# A nanobody against a FixJ-like response regulator

The target is a two-component response regulator from Methylobacteriaceae, or possibly just its FixJ-like domain.

Target sequence: MSTPLPSPIYVVDDDPAVLQSLCFLLEGEGHRVEAFGSGACVLAAFPGPEPHYIVVDYVMPAMDGIEVFSRLRALDVRAPVVLMTGDPGVSVRRRAREIGLPLIEKPLAYEPLLAMLATGVVLSPNASP

The binder was a nanobody of 121 residues, numbered sequentially like the target rather than by an antibody scheme.

Starting design: QVQLVETGGGSVQAGDSLTLSCAASERIDSFDVMGWYRQVPGKEREPVAALKNFLDSTNYADSVEGRFTISRDNAKNTMYLRMSSLKPEDTAVYYCAAARITPLYLVYRYWGQGTQVTVSS

Computed backbone of the complex, before any changes:
């Protein structure tokens, strides 16, 4: 009884099949994962313990992934957040850039995401010169 | 310019109650989130309680659940933290905080200057 469990990765996606597939992939790589079916569900976890990473899908009913990101930051959640989407248009890329939200494109998001998590690299929007 | 001013801090004994107030220079209901944070010297600031207007809900840190109550009075433009059954572990500087999300999804956060709460055993 020495070391607390590592902080989990939160995964947010309204599609249960995508959510289960991504959880299976990340857990197979040795990560603890907590799954959330909506923006409202993940936001309800805060204030609360900080996860290691938050992976949020962009297209979700009622509350998209950009809105989720802003609300997490309004709650002073400092965990790194990455937006995943299967069809990022110019508008989505610009919106994400303007608020400092990294974006990974599906299906390529899985391989770059796994590599980033395996090396322990943390995307930090709070780099101040 | 949004200003938040905390009052009501002080020194009390373990088991006592204390109520903190946060007066805002703008309407309380104009913020997407309001809340209380606390900081012990040498440690990171931690959340205590939040009013999440975008979910019409409240949340508390596990360490204060059942002992602390966050509330607001829109007419007085004031948020409160009622703290009961205080423990020495609750000794900290308590900060009022608020956040606003713009239509372009930028987040602005505002902090008070803090009020000391000291709980003696």
């Amino acid at each position: 009884m020495s070391t607390p469990l590592p902080s989990p990765i939160y995964v947010v996606d309204d599609d249960p099949a995508v959510l289960q597939s991504l959880c299976f992939l990340l857990e197979g790589e040795g990560h603890r994962v907590e799954a959330f079916g909506s923006g409202a569900c993940v936001l309800a976890a805060f204030p609360g313990p900080e996860p290691h990473y938050i992976v949020v899908d962009y297209v979700m009913p009622a509350m998209d992934g950009i809105e989720v990101f802003s609300r997490l930051r309004a709650l002073d959640v400092r965990a790194p957040v990455v937006l995943m989407t299967g069809d990022p248009g110019v508008s989505v890329r610009r919106r994400a850039r303007e608020i400092g939200l990294p974006l990974i494109e599906k299906p390529l998001a899985y391989e770059p995401l796994l590599a980033m998590l395996a090396t322990g690299v943390v995307l930090s929007p709070n780099a101040s010169p | 310019q949004v200003q938040l001013v905390e009052t009501g801090g002080g020194s009390v004994q373990a088991g006592d109650s204390l109520t903190l107030s946060c007066a805002a220079s703008e309407r309380i209901d104009s913020f997407d989130v309001m809340g209380w944070y606390r900081q012990v010297p040498g440690k990171e600031r931690e959340p205590v309680a939040a009013l999440k207007n975008f979910l019409d809900s409240t949340n508390y840190a596990d360490s204060v659940e059942g002992r602390f109550t966050i509330s607001r009075d829109n007419a007085k433009n004031t948020m409160y933290l009622r703290m009961s059954s205080l423990k020495p572990e609750d000794t900290a500087v308590y900060y009022c905080a608020a956040a606003r999300i713009t239509p372009l999804y930028l987040v602005y956060r505002y902090w008070g200057q803090g009020t000391q709460v000291t709980v003696s055993s």

The site spanned the target's helical residues around Leu43 and from Ile66 to Leu75, along with loop residues Phe46, Pro47 and Asp76. The nanobody's CDR2 lay near Leu43, and its CDR3 ran along Ser70 and Ala74. All structures and binding outcomes here came from a prediction model, not from measurement.

Each step mutated the binder and compared the result with the current lead, initially the starting design.

## CDR2 and its neighbouring loops

Engineered into the current lead, N59M and R109Y loosened predicted binding greatly. The binder's Asn59 had hydrogen-bonded to the backbone of target Ala44 and rested against Phe46 and Pro47, while Arg109 in CDR3 had formed a salt bridge with target Asp76. Neither replacement offered the same polar chemistry, but no reliable pose emerged to show what mattered.

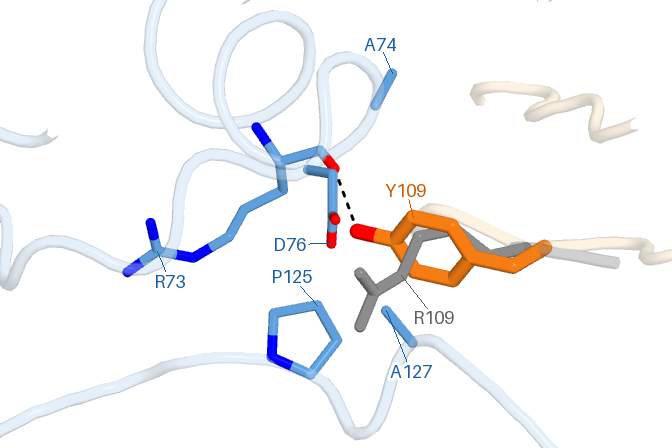
R109Y near target Arg73, Ala74 and Asp76, with the old side chain gray, the new one orange and target residues blue. Only one of the repeated predictions is pictured each time, with dashes for its possible hydrogen bonds; the description keeps to bonds found in a majority of the models.

Against the current lead, F54P with R109K was predicted to make a far poorer binder. Phe54 in CDR2 had lain against the target's Leu43, Arg71 and Leu75. Lysine preserved the charge at 109, whereas proline removed an aromatic ring and constrained the backbone. That made F54P the likelier cause, though the pose was too uncertain to check.

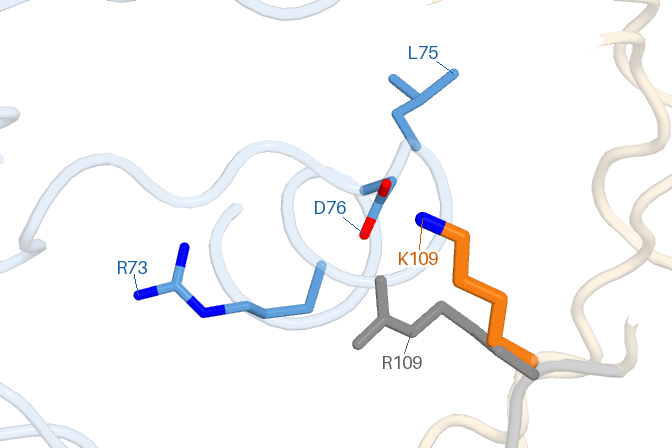
R109K near target Arg73, Leu75 and Asp76, with the variant laid onto the earlier design's pose.

The next step combined V33D and K52L, and predicted affinity was sharply lowered. In CDR1, Asp33 lost valine's contact with target Ala74 and put a charge beside greasy Leu75. In CDR2, Leu52 still touched Leu75 but could not make lysine's hydrogen bonds to the backbone of target Leu43 and Phe46. The binder's Phe54 also left Leu75, and a new salt bridge from its Asp32 to target Arg71 evidently did not compensate.

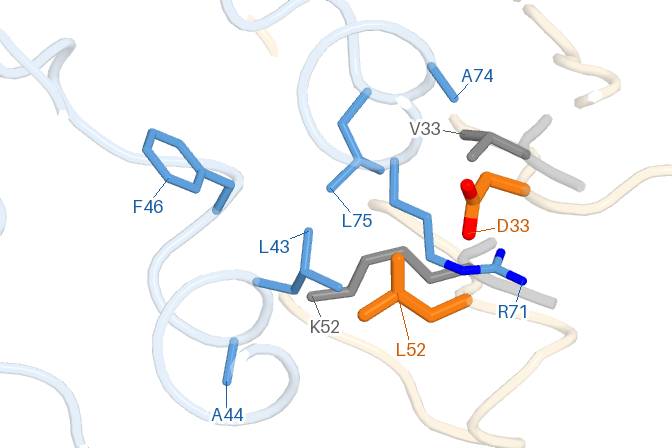
K52L and V33D with target Leu43, Phe46, Ala74 and Leu75.

V33M with F54Y was expected to weaken binding severely. Met33 touched target Leu75 but no longer Ala74, and Tyr54 traded Leu75 for Met63. The binder's Asn59 lost target Pro47, while the Asp32 salt bridge reappeared. Even modest enlargements may have been too much for this hydrophobic patch.

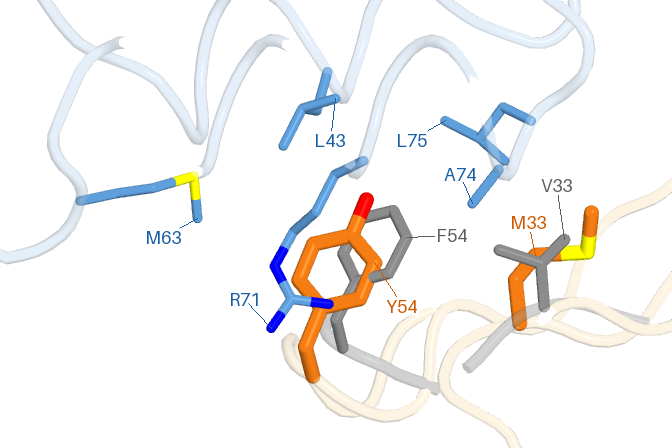
F54Y and V33M with target Leu43, Met63, Arg71, Ala74 and Leu75.

## The Ser70 helix and the Leu43 patch

For I101V and L104D, both in CDR3, predicted binding was about flat. The smaller Val101 kept target Ser70 but lost Arg71 and Ala74, and position 104 only grazed target Ile99 before and after. The binder's Leu55 lost target Ala40, and Asp32 again paired with Arg71, perhaps offsetting the lost packing. The current lead stayed.

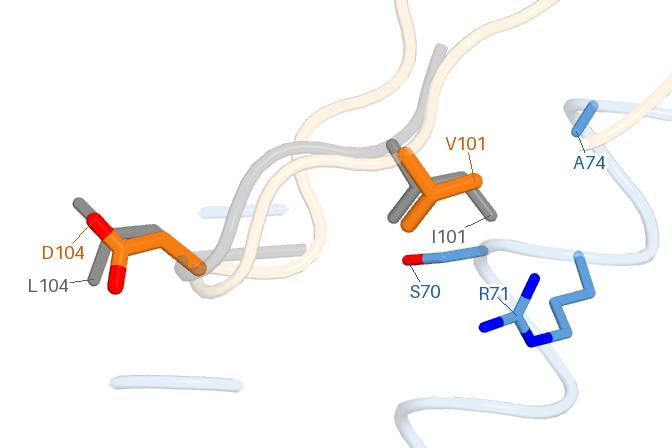
I101V and L104D, with target Ser70, Arg71 and Ala74.

When F54M and R109P were introduced, predicted binding declined steeply. Flexible methionine replaced the flat ring against target Leu43 and Leu75, and proline removed the charge facing Asp76. Without a trustworthy pose, the two effects could not be separated.

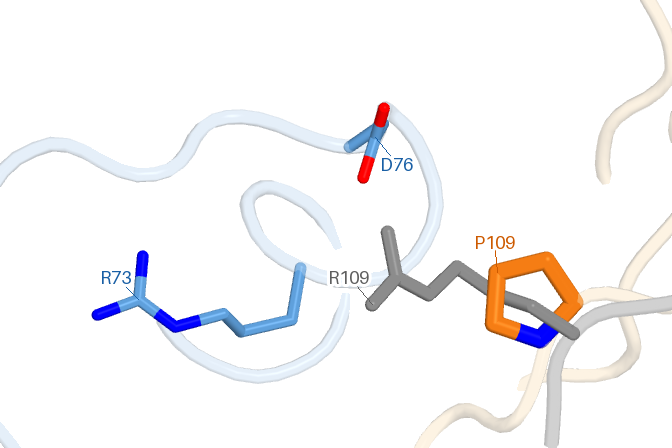
R109P near target Arg73 and Asp76, with the variant laid onto the earlier design's pose.

Built into the current lead, K52L and Y105N loosened modelled binding. Leu52 again lacked lysine's hydrogen bonds, and Phe54 again left target Leu75. In CDR3, Asn105 kept tyrosine's contact with target Ile66 and its backbone hydrogen bond to Ser70, but lost the packing on Glu67 and Ser70. A second setback with K52L suggested that the lysine mattered.

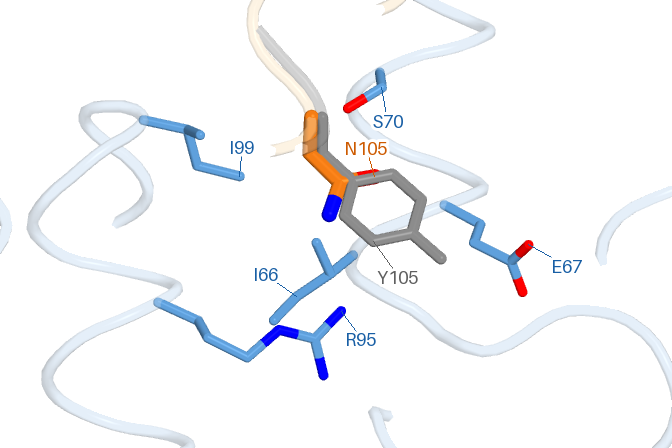
Y105N with target Ile66, Glu67 and Ser70.

F54Y with N59I was predicted to leave a much poorer binder. Tyrosine added a hydroxyl at the hydrophobic patch, and isoleucine's side chain could not hydrogen-bond to the backbone of target Ala44. No dependable complex was modelled, so either could have been responsible.

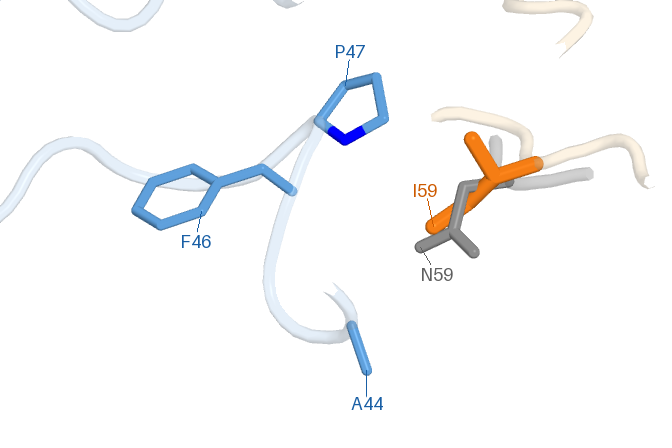
N59I with target Ala44, Phe46 and Pro47.

With V107Y and R109A, predicted affinity was greatly lowered. Val107 in CDR3 had fitted against the target's Ser70, Arg73 and Ala74, where tyrosine may have been too bulky, and alanine could not pair with Asp76. The placement was too uncertain to confirm either explanation.

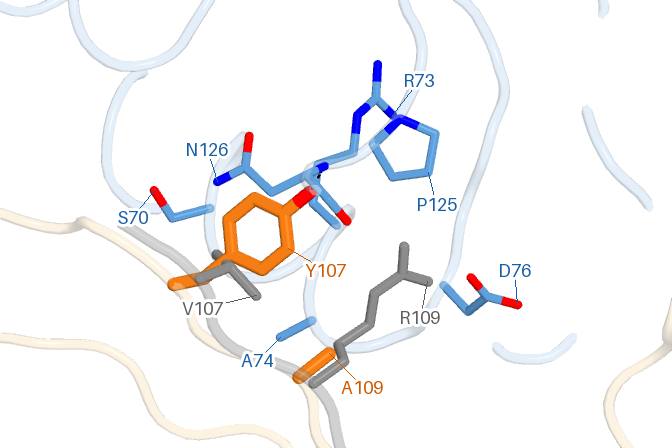
V107Y and R109A with target Ser70, Arg73, Ala74 and Asp76.

F54Y together with A99K was expected to weaken binding drastically. The binder's small Ala99 in CDR3 had sat against target Ala74, probably leaving little room for a long, charged lysine. Again no convincing pose emerged, and F54Y had now accompanied a large drop with every partner.

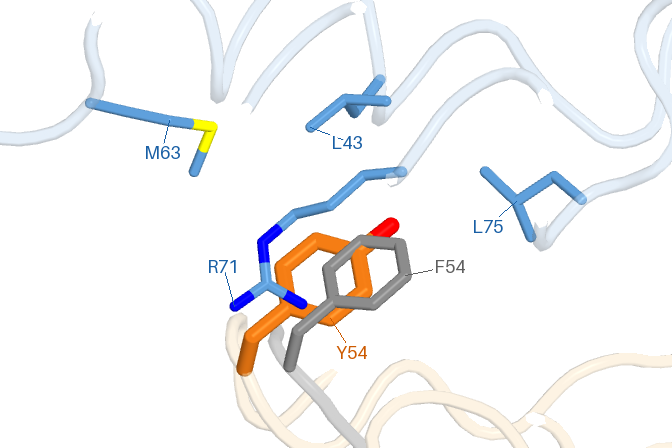
F54Y with target Leu43, Met63, Arg71 and Leu75.

For I101S and V107T, predicted binding was far down. Both new hydroxyls hydrogen-bonded to target Ser70, and Thr107 retained Arg73 and Ala74, but Ser101 gave up all of isoleucine's packing. A hydroxyl must shed water to bond at an interface, so the new bonds probably repaid little of the lost hydrophobic contact.

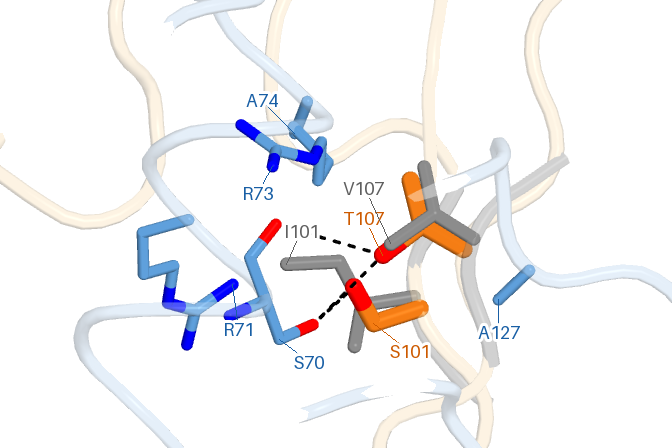
V107T and I101S with target Ser70, Arg71, Arg73 and Ala74.

When F54V and L55H entered CDR2, predicted binding fell heavily. The binder's Phe54 and Leu55 had together covered target Leu43, with Leu55 also reaching Ala40. A smaller residue beside a more polar one plausibly spoiled that cover, although no reliable pose showed it.

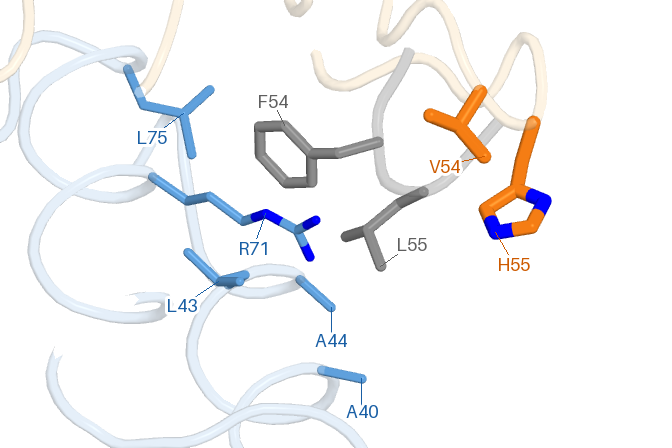
F54V and L55H near target Ala40, Leu43 and Leu75, with the variant laid onto the earlier design's pose.

## The CDR3 rim and the core beside it

Engineered into the current lead, Y105D and R109N roughly preserved predicted binding. Asp105 kept target Ile66 and the backbone bond to Ser70, exchanging its other packing for a salt bridge with target Arg95. Asn109 lost Asp76 and only brushed Arg73 and Ala74. Arg109 was therefore not indispensable, though the new salt bridge may have masked its loss.

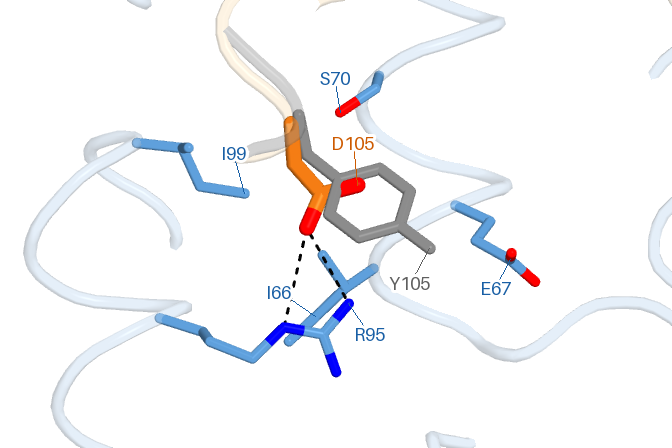
Y105D with target Ile66, Glu67, Ser70 and Arg95.

Y105R with L106F was predicted to leave the binder essentially unchanged. Arg105 retained tyrosine's contacts and added a salt bridge with target Glu67, while Phe106 settled against target Glu98 and Ile99, which leucine had only skimmed. The extra contacts brought no clear gain, and neither mutation was kept.

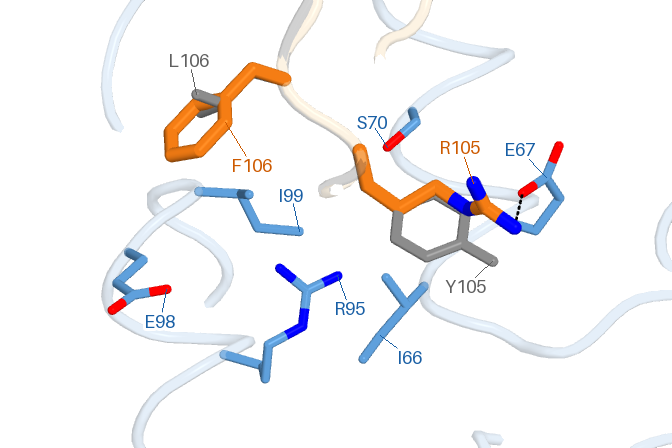
Y105R and L106F with target Glu67, Ser70, Glu98 and Ile99.

Next came K52R and L104Y, which lowered predicted affinity. Arg52 still touched target Leu75 and bonded to the backbone of Phe46, but reached Ala44 instead of Leu43. Tyr104, like leucine, hardly met the target. These small shifts explained little, but hinted that position 52 needed lysine's shape as well as its charge.

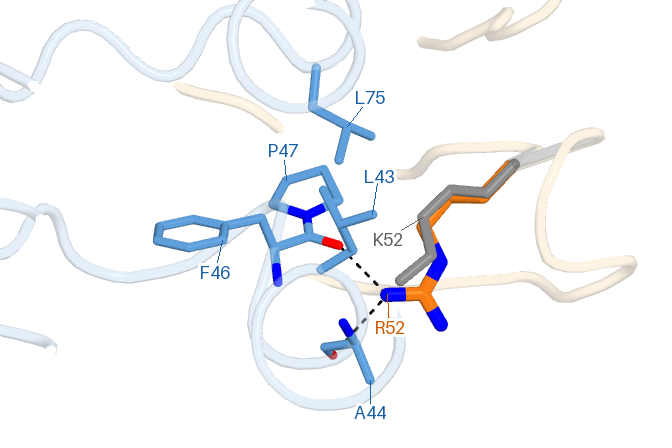
K52R with target Leu43, Ala44, Phe46 and Leu75.

L55S with I101V was expected to weaken binding. Ser55 lost leucine's hold on target Ala40 and Leu43, and Val101 again kept only Ser70. Since I101V had been tolerated alongside L104D, losing Leu55 seemed the likelier cause.

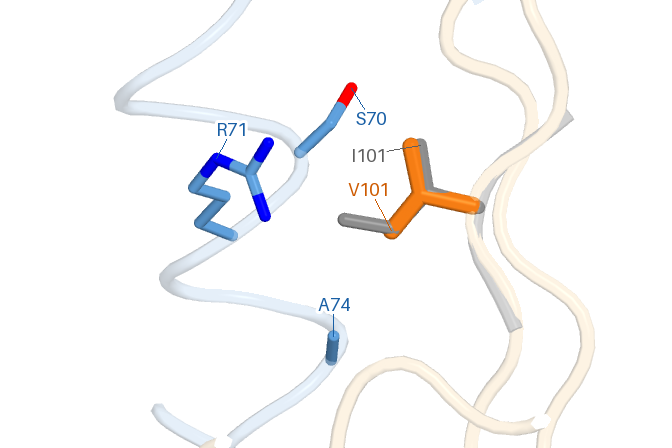
I101V with target Ser70, Arg71 and Ala74.

## The Pro47 loop and the Arg71 flank

For N59W and T102D, predicted binding was up. Trp59 gave up target Ala44 and Phe46 but packed on target Pro47 and hydrogen-bonded to its backbone. Indole suits such a spot, offering both a flat face for proline and an NH donor. Position 102 in CDR3 made no lasting contact either way, so Trp59 was the likelier contributor, though it was not tested alone. The binder's Tyr37 moved its hydrogen bond from the backbone of target Leu75 to Asp76, and its Ala50 left target Pro47. Both mutations passed into the current lead.

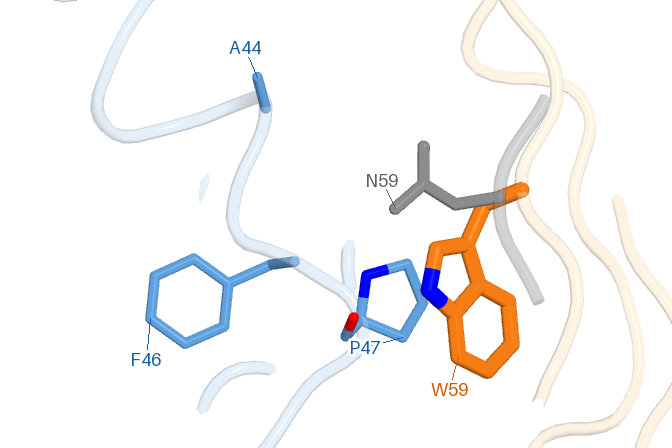
N59W with target Ala44, Phe46 and Pro47.

When D32E and L106K were introduced into that lead, predicted binding improved. Asp32 in CDR1 had held no steady contact there, whereas the longer Glu32 formed a salt bridge with target Arg71. Lys106 only brushed target Ile99, where leucine had packed in this lead, and the binder's Tyr37 lost its bond to Asp76. Glutamate's reach was a plausible explanation, but similar bridges from Asp32 had appeared without an overall gain, and L106K may have contributed. Both were kept.

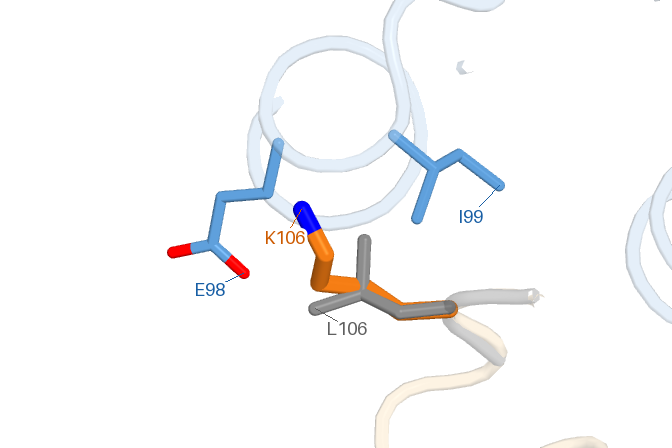
L106K with target Glu98 and Ile99.

## What the target wants from a binder

The best design carried D32E, N59W, T102D and L106K. It was predicted to bind better than the start, with a confidently modelled interface.

Final design: QVQLVETGGGSVQAGDSLTLSCAASERIDSFEVMGWYRQVPGKEREPVAALKNFLDSTWYADSVEGRFTISRDNAKNTMYLRMSSLKPEDTAVYYCAAARIDPLYKVYRYWGQGTQVTVSS

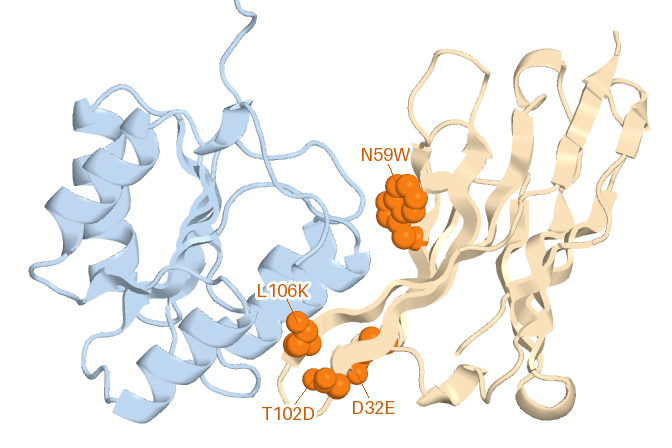
The final complex, with the target pale blue, the binder pale orange and side chains that differ from the start as orange spheres.

Mutations always came in pairs, so the preferences at single positions are inferences. The predictions favored a closely fitted hydrophobic core: the binder's Phe54 and Leu55 over target Leu43, and its Val33, Ala99, Ile101 and Val107 around target Ala74. They also favored Lys52 for hydrogen-bonding to the target's backbone from Leu43 to Phe46. Around that core, the best design used Trp59 on target Pro47, Glu32 against Arg71 and Arg109 against Asp76.

The binder's positions 104 to 106 appeared more forgiving, with 105 accepting either charge while its backbone held target Ser70. The predictions argued against replacing Phe54 or Lys52, even conservatively, against enlarging 33, 99 or 107, and against trading the core's hydrophobic packing for polar side chains.